Redesigning a minibinder for an Sce7726 family protein

The target is an Sce7726 family protein from Enterobacterales, possibly a single domain of it.

Target sequence: MLNDSLIRKNLIDFLSKKKPSPTSIVEELHVHNGNAIADVVAIYSHLHCFEIKGETDSVSRVLVQSNFYNTSFDKITLVTTANHMPWALKNTPSFWGIIVAEEISDVVKLRYKRGARSNPFFCKEKALMMLWKDELKNIAYTSKLKIKSSDTRNDLANKIGDILRKDDALNAIQSAIMNRESSRKTSYDISNM

Starting binder: MEKYLKKFKKAFLEQMDKSEEEILKYLDKFIEENGLNEFVDTIIEDNGEFFEHFLDELKEEIKKELPNIKDKKIDEFKEVLRKWRERLKRRRRQ

A model of the two together, with the target as the first chain:
């Protein structure tokens, strides 16, 4: 039985062992307002979201789940099982990657059925909305933007998006997310001491 | 993915004794003749995770065809393909 948990563990191993490997892999990344959670996000020079649907899952729900972050990630790949491949190939956008998970001789093997292309609907302002207000303020300061105390996260994301090119916005987002992971680990280690 | 593996396996069989520059020149014509524009777009936009997986699968497909082939020979072709990808990425930026 290929469930989400088993596929997730094997996906992370698959991504970690191949060169080039991602700078970081983040699980359960909250998208704006916390109403959507990306299963696995690999950080390269871009953000690559991997959505996982196990053998018994309703794979058609992936399109509904992705509506919230379809503009936030440069690349999107569905990772699912052989029974879902006809639906996945027919019904997902052509720019989505598709990986099939198969159990062969008690080993889970992942194979690309389709490579991901850049998301034509990517919106740097929506991607910036993955960040906390303090992180957005830091990016604005680094970019020498004037900001007001009354600016919302949305206001900040729009101001930043007006001046940063896509690649610079992605770099800023990635740095902020990676700094969270480093800070969270440091705080956890201190609190357990 | 299987159709691309078959086409690149055939390219290996035809080109494996050619120089790197001869193979690179062949690959430029190979795109047009084999309808590989979508594949090229994918590998140029890729940070390497899909492309390196493709190269590993290609090696396995070649070994099925030529069980006695030395890994070094296949690995040299894989390295030529890596160089080819980098040249395509540079051309896209121009």
């Amino acid at each position: 039985m290929l469930n989400d948990s088993l596929i997730r563990k094997n996906l992370i191993d698959f991504l970690s062992k191949k060169k080039p490997s991602p700078t970081s892999i983040v699980e359960e990344l909250h998208v704006h307002n916390g109403n959507a959670i990306a299963d696995v996000v690999a950080i390269y020079s871009h953000l690559h979201c991997f959505e996982i649907k196990g053998e018994t899952d309703s794979v058609s729900r992936v399109l509904v789940q992705s509506n919230f972050y379809n503009t936030s990630f440069d690349k999107i790949t569905l990772v699912t099982t052989a029974n879902h491949m006809p639906w996945a190939l027919k019904n997902t956008p052509s720019f989505w990657g598709i990986i099939v998970a198969e159990e062969i001789s008690d080993v889970v093997k992942l194979r690309y059925k389709r490579g991901a292309r850049s998301n034509p609907f990517f919106c740097k302002e929506k991607a910036l909305m993955m960040l906390w207000k303090d992180e957005l303020k830091n990016i604005a300061y680094t970019s020498k933007l004037k900001i007001k105390s009354s600016d919302t996260r949305n206001d900040l994301a729009n101001k930043i998006g007006d001046i940063l090119r896509k690649d610079d916005a992605l770099n800023a987002i990635q740095s902020a997310i990676m700094n969270r992971e480093s800070s969270r680990k440091t705080s956890y280690d201190i609190s357990n001491m | 993915m299987e159709k691309y593996l078959k086409k690149f396996k055939k390219a290996f069989l035809e080109q494996m004794d050619k120089s790197e520059e001869e193979i690179l020149k062949y690959l430029d014509k190979f795109i047009e003749e084999n309808g590989l524009n979508e594949f090229v777009d994918t590998i140029i936009e890729d940070n390497g995770e899909f492309f390196e997986h493709f190269l590993d699968e290609l090696k396995e497909e070649i070994k099925k065809e030529l069980p006695n082939i030395k890994d070094k020979k296949i690995d040299e072709f894989k390295e030529v393909l890596r160089k080819w990808r980098e040249r395509l990425k540079r051309r896209r930026r121009q």

All structures and outcomes here are computer predictions of binding, not measurements.

The first step is E2→D/E49→L/F50→A. Binder E2 forms salt bridges with target R111 and K113. In the binder's fourth helix, E49 lies against target Y44 and hydrogen bonds to H48, while F50 rests on target Y112 and G115. The variant ranks far worse, with no reliable bound structure. Losing both an aromatic ring and a hydrogen bond may be too much, though the substitutions cannot be judged separately. The starting binder remains the parent sequence, the best so far and the base for the next step.

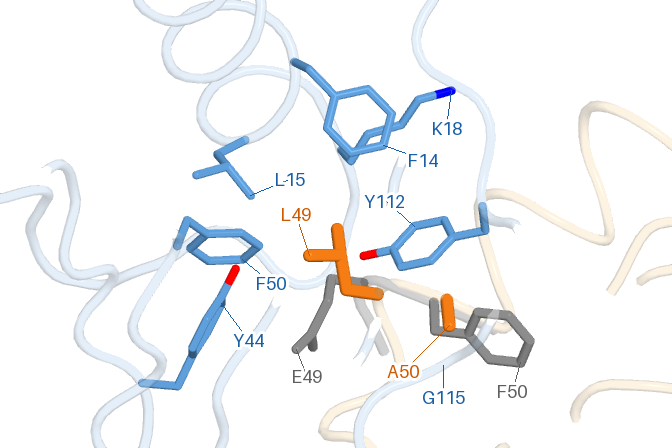
E49→L and F50→A near target Y44, Y112 and G115, with old side chains in gray, new ones in orange and target residues in blue. Only one of the repeated predictions is pictured each time, with dashes for its possible hydrogen bonds; a bond that most other predictions lack is treated as absent in the text.

Next comes E45→D/N47→I/F50→H. Binder E45, in the third helix, lies along target R117 and makes backbone-mediated hydrogen bonds with K75 and S118. Loop residue N47 touches target Y44 and H46 and hydrogen bonds to S45, and F50 covers Y112 and G115. The combination is predicted to be very harmful and is dropped. No convincing complex forms, perhaps because aspartate has less reach, isoleucine has no polar group and histidine is less hydrophobic than phenylalanine.

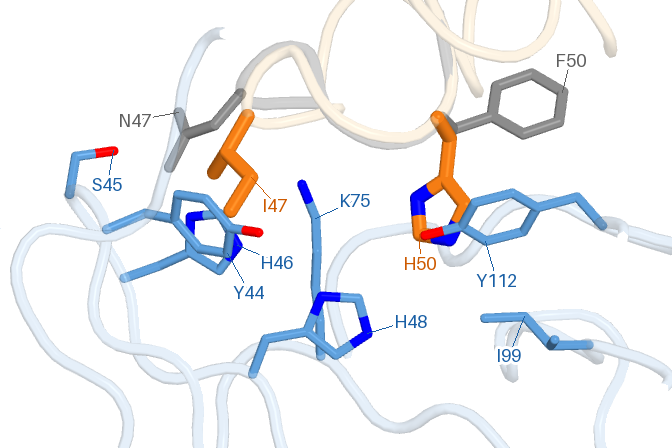
F50→H and N47→I overlaid on the parent's pose, near target Y44, S45, H46 and Y112.

Step three, E2→S/E52→K, replaces the glutamate paired with target R111 and K113 and a fourth-helix glutamate that grazes target K19 and P20. It ranks far below the parent sequence and cannot be placed with confidence. Removing two acids and adding a lysine plausibly suits this basic surface poorly.

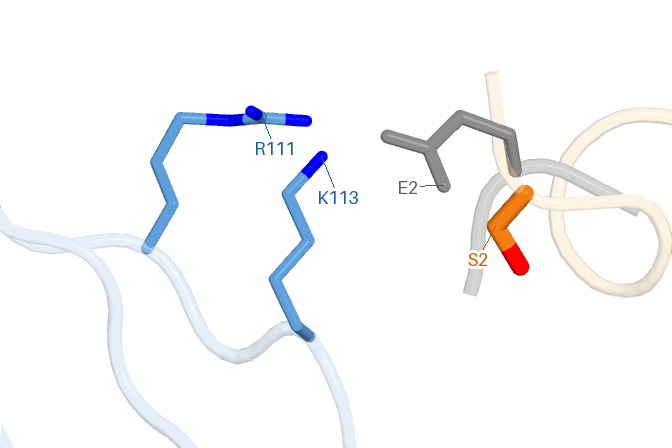
E2→S overlaid on the parent's pose, beside target R111 and K113.

In D46→Y/E52→R, both original residues are peripheral: loop residue D46 brushes target K75, and E52 skirts K19 and P20. This pair is also predicted to do great harm, leaving the binding mode uncertain. Arginine near K19 could be repelled, or tyrosine could crowd the loop.

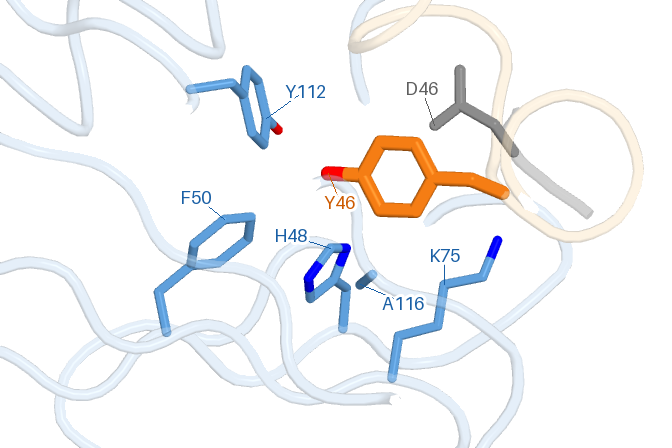
D46→Y overlaid on the parent's pose, near target H48, K75 and Y112.

E49→A/E52→V changes the binder's contact with target Y44 and H48 along with its light touch on K19 and P20. The result ranks much worse, without a dependable pose, so the parent sequence stays. Neither replacement offers a charge or a side-chain hydrogen bond, which may matter among these polar target residues.

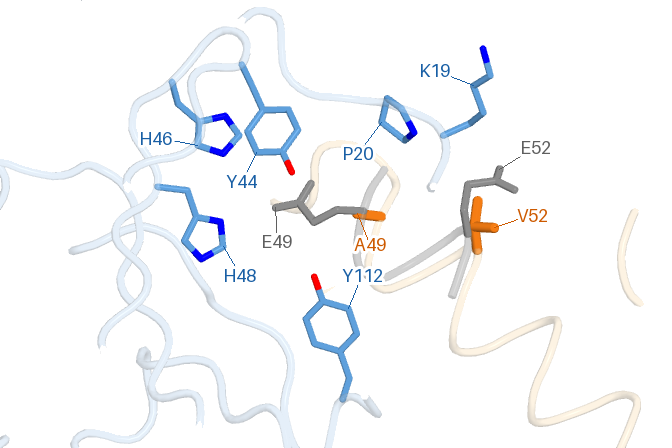
E49→A and E52→V with target K19, P20, Y44 and H48.

Step six is E57→D/R87→E. Binder E57, in the fourth helix, only just reaches target K109 and R111, and R87, in the fifth, has no lasting target contact. The variant ranks better and becomes the parent sequence. D57 forms a salt bridge with R111, while binder T42 gains contact with target R117 and binder H53 with target K18. The shorter acid may be better positioned, and E87 may help from a distance by making the binder more negative, but neither is tested alone.

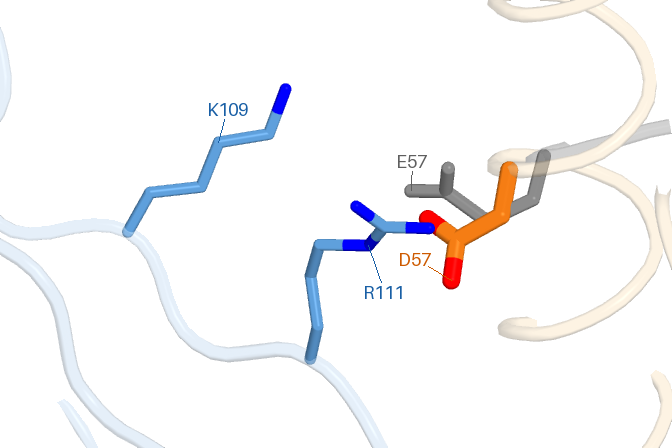
E57→D beside target K109 and R111.

E49→D/E52→D shortens two acids. In the new parent sequence, E49 leans on target Y44, and E52 sits at the edge of K18, K19 and P20. The substitutions are predicted to be strongly harmful and are set aside. No trustworthy pose emerges, and since charge is preserved, side-chain reach or aspartate's weaker preference for helices may be involved.

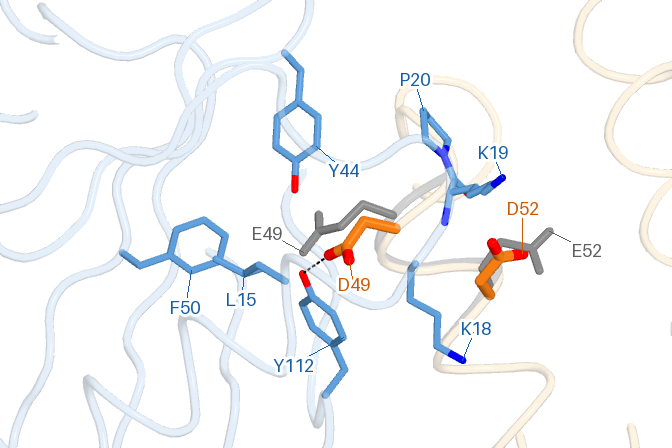
E49→D and E52→D near target K18, K19, P20 and Y44.

Step eight, E49→D/E52→D/K70→S, makes the same changes beside target Y44 and K18 to P20, and also replaces a binder loop lysine with no steady target contact. It ranks worse than the parent sequence, which is kept. D49 hydrogen bonds to target Y112 and D52 rests against K18, but binder E2 loses its salt bridge to K113. The drop is smaller than in step seven, so S70 seems to help here, although it has no stable contact to explain why.

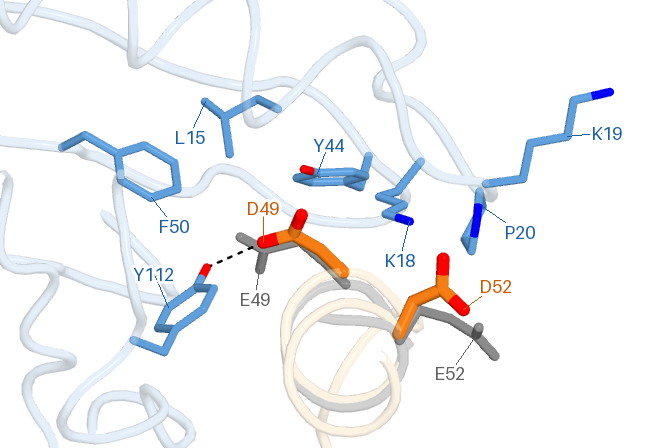
E49→D and E52→D near target L15, K18, K19 and Y112.

G48→F/H53→F/D57→P follows. Binder G48 is a loop residue skimming target P20, H53 nestles against target F14, K18 and Y112, and D57 pairs with R111. The trio ranks far worse and yields no credible complex. Proline removes the acid and may disrupt the fourth helix, while a bulky ring in place of glycine may strain the loop before it.

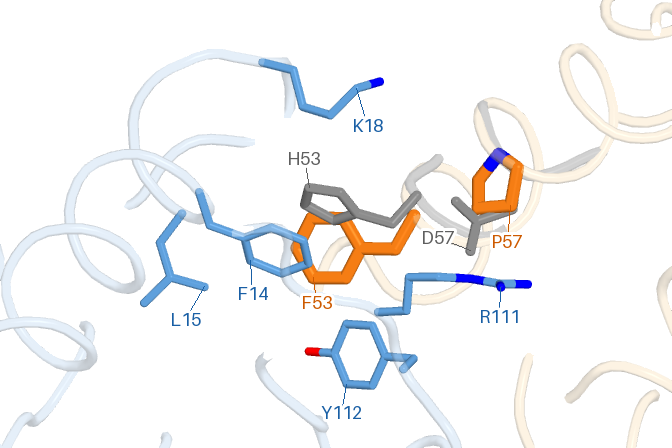
H53→F and D57→P overlaid on the parent's pose, near target F14, K18, R111 and Y112.

Step ten, M1→F/F50→L/H53→M, alters binder residues surrounding target Y112. M1 also touches target K113, F50 touches G115, and H53 touches F14 and K18. The predicted effect is severely harmful, and the binder's placement is unresolved. All the replacements are hydrophobic, which suggests that this patch needs a particular shape as well.

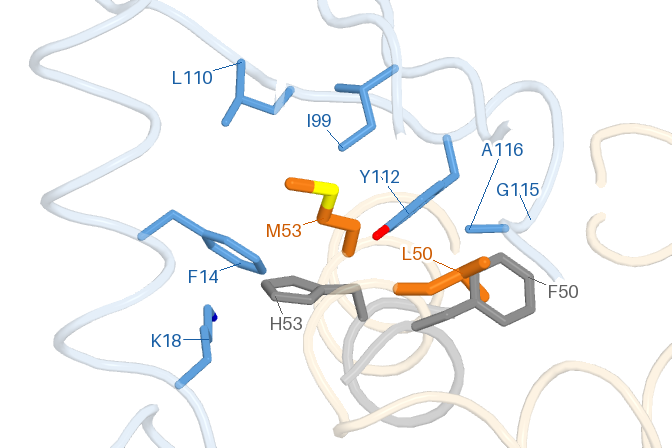
H53→M and F50→L near target F14, K18, Y112 and G115.

L5→M/E45→V combines a first-helix position that has no regular target contact with the glutamate that meets target K75, R117 and S118. It ranks far worse, again with no reliable structure, and is discarded. Valine cannot make glutamate's side-chain hydrogen bonds, a likely cause, though M5 could contribute.

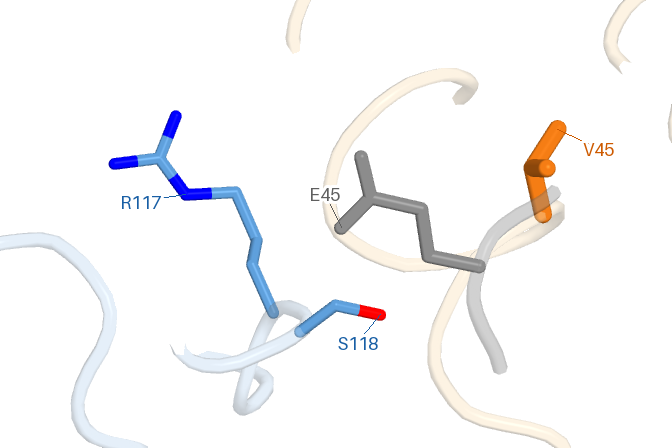
E45→V beside target R117 and S118.

Step twelve is E49→D/E52→D/H53→S. Binder E49 contacts target Y44, E52 lightly touches K18 to P20, and H53 lies against F14, K18 and Y112. This set is predicted to be helpful and gives the new parent sequence. D49 now contacts target L15 and K18 and hydrogen bonds to Y112. D52 lies against K18 and K19 and bonds to the K19 backbone, while S53 keeps the F14 contact. Binder D41 and E45 gain salt bridges to target R117, although the E2 bridge to K113 and the N47 contact with H46 are lost.

Only S53 separates this design from step seven, so serine turns a large predicted loss into a gain in this background. A smaller side chain may let the helix settle where the aspartates can reach their partners.

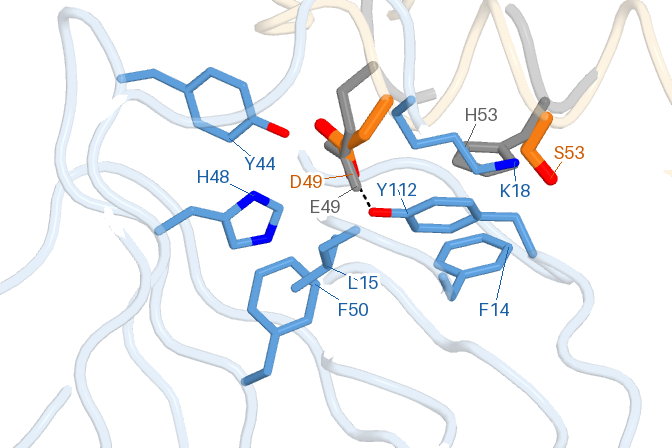
E49→D and H53→S with target F14, L15, K18 and Y112.

In M1→Y/E60→R, the binder's M1 rests on target Y112 and K113, and E60, in the fourth helix, forms salt bridges with target K109 and R111. The variant ranks far worse and is not kept. Y1 retains the methionine's partners, but R60 has no steady contact. Binder E2 picks up bridges to R111 and K113, S53 trades F14 for a hydrogen bond to K18, and T42 leaves R117. Reversing the charge opposite basic residues is the likelier culprit.

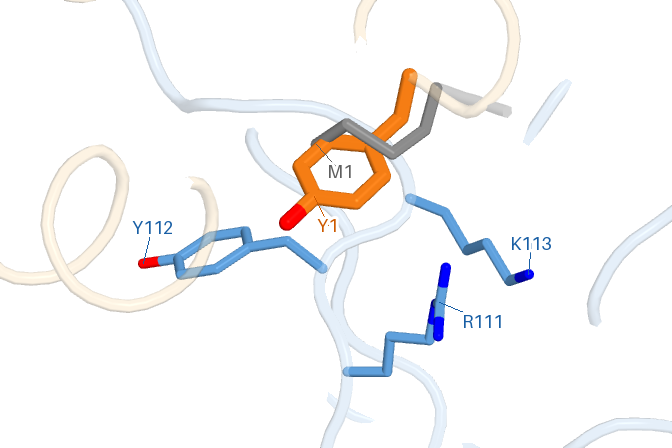
M1→Y beside target R111, Y112 and K113.

D49→E/S53→D changes the binder aspartate that meets target L15, K18 and Y112, and the serine touching F14. The pair is predicted to be very harmful, so the parent sequence stands. Yet E49 hydrogen bonds to target H48 and Y112, and D53 gains a salt bridge to K18 and a bond to the Y112 backbone, while binder M1 loses K113. These contacts do not explain the drop. Burying a charge beside the rings of F14 and Y112 may cost more than the new bonds repay.

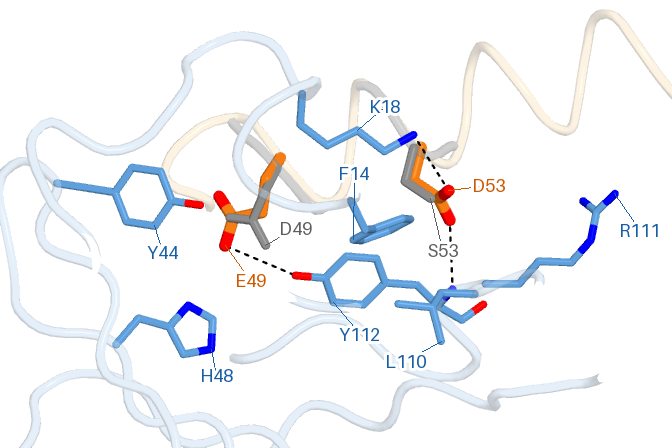
D49→E and S53→D with target F14, K18, H48 and Y112.

Step fifteen is E45→M/S53→D. Binder E45 holds a salt bridge to target R117 besides its bonds to K75 and S118, and S53 touches F14. The design ranks far worse, with no well-defined pose. Methionine cannot form that salt bridge, but D53 may share the blame.

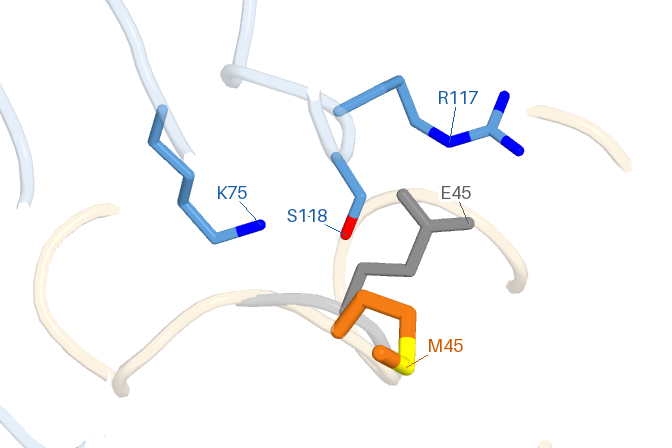
E45→M overlaid on the parent's pose, near target K75, R117 and S118.

D49→E/K70→S replaces the binder residue contacting target L15, K18 and Y112, together with the loop lysine that has no lasting contact. It ranks better and is carried forward. E49 returns to target Y44 and H48, hydrogen bonding to the latter, while S70 makes no stable contact. Either substitution could account for the gain. It does show that E49 is acceptable, pointing to D53 as the probable problem in step fourteen.

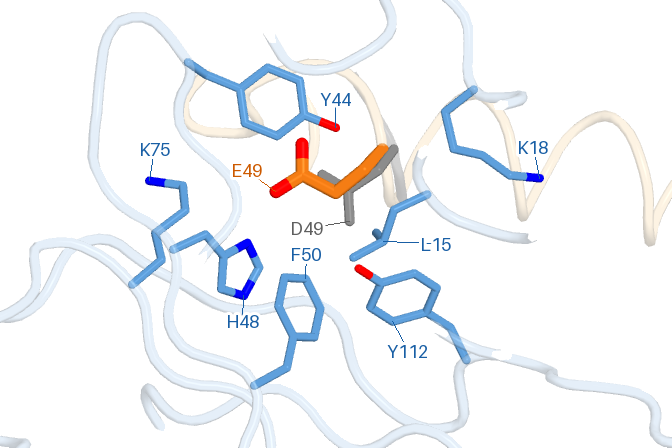
D49→E with target K18, Y44, H48 and Y112.

This design is the best overall, ranking far better than the start with a confidently predicted interface. It carries E52→D/H53→S/E57→D/K70→S/R87→E.

Final binder: MEKYLKKFKKAFLEQMDKSEEEILKYLDKFIEENGLNEFVDTIIEDNGEFFDSFLDDLKEEIKKELPNISDKKIDEFKEVLRKWREELKRRRRQ

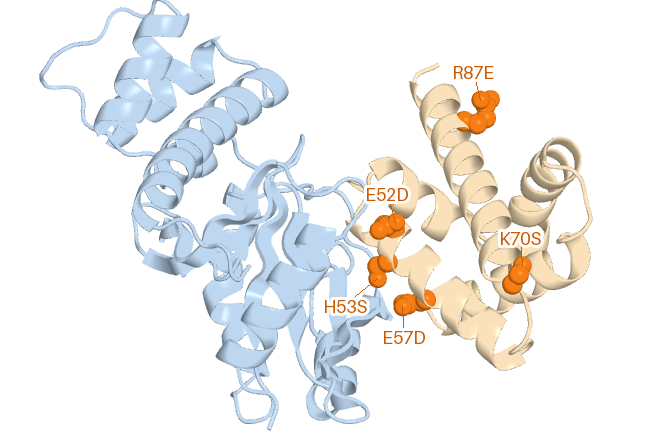
The final complex, with the target in pale blue, the binder in pale orange and side chains that differ from the start as orange spheres.

The predictions favor a binder that sets acids against this target's basic residues: D41 and E45 at R117, D52 at K18 and K19, D56 at K18, and E60 at K109. Binder E49 suits target Y44 and H48, with aspartate workable alongside S53. D57 arrives with a gain, though its salt bridge is not evident in the final model.

Around target Y112, the models favor shape: binder M1 on one side, phenylalanine at 50 over Y112 and G115, and a small, neutral serine at 53 against F14. Binder T42 and N47 add packing on target G115 and R117, and on Y44, respectively.

Every variant that replaces binder E45 or F50, puts a base at 52 or 60, or puts aspartate at 53 ranks far worse. Those changes look best avoided, though each comes with other substitutions. Binder R82 still sits near target K19, an untested like-charge pairing on a surface predicted to prefer acids.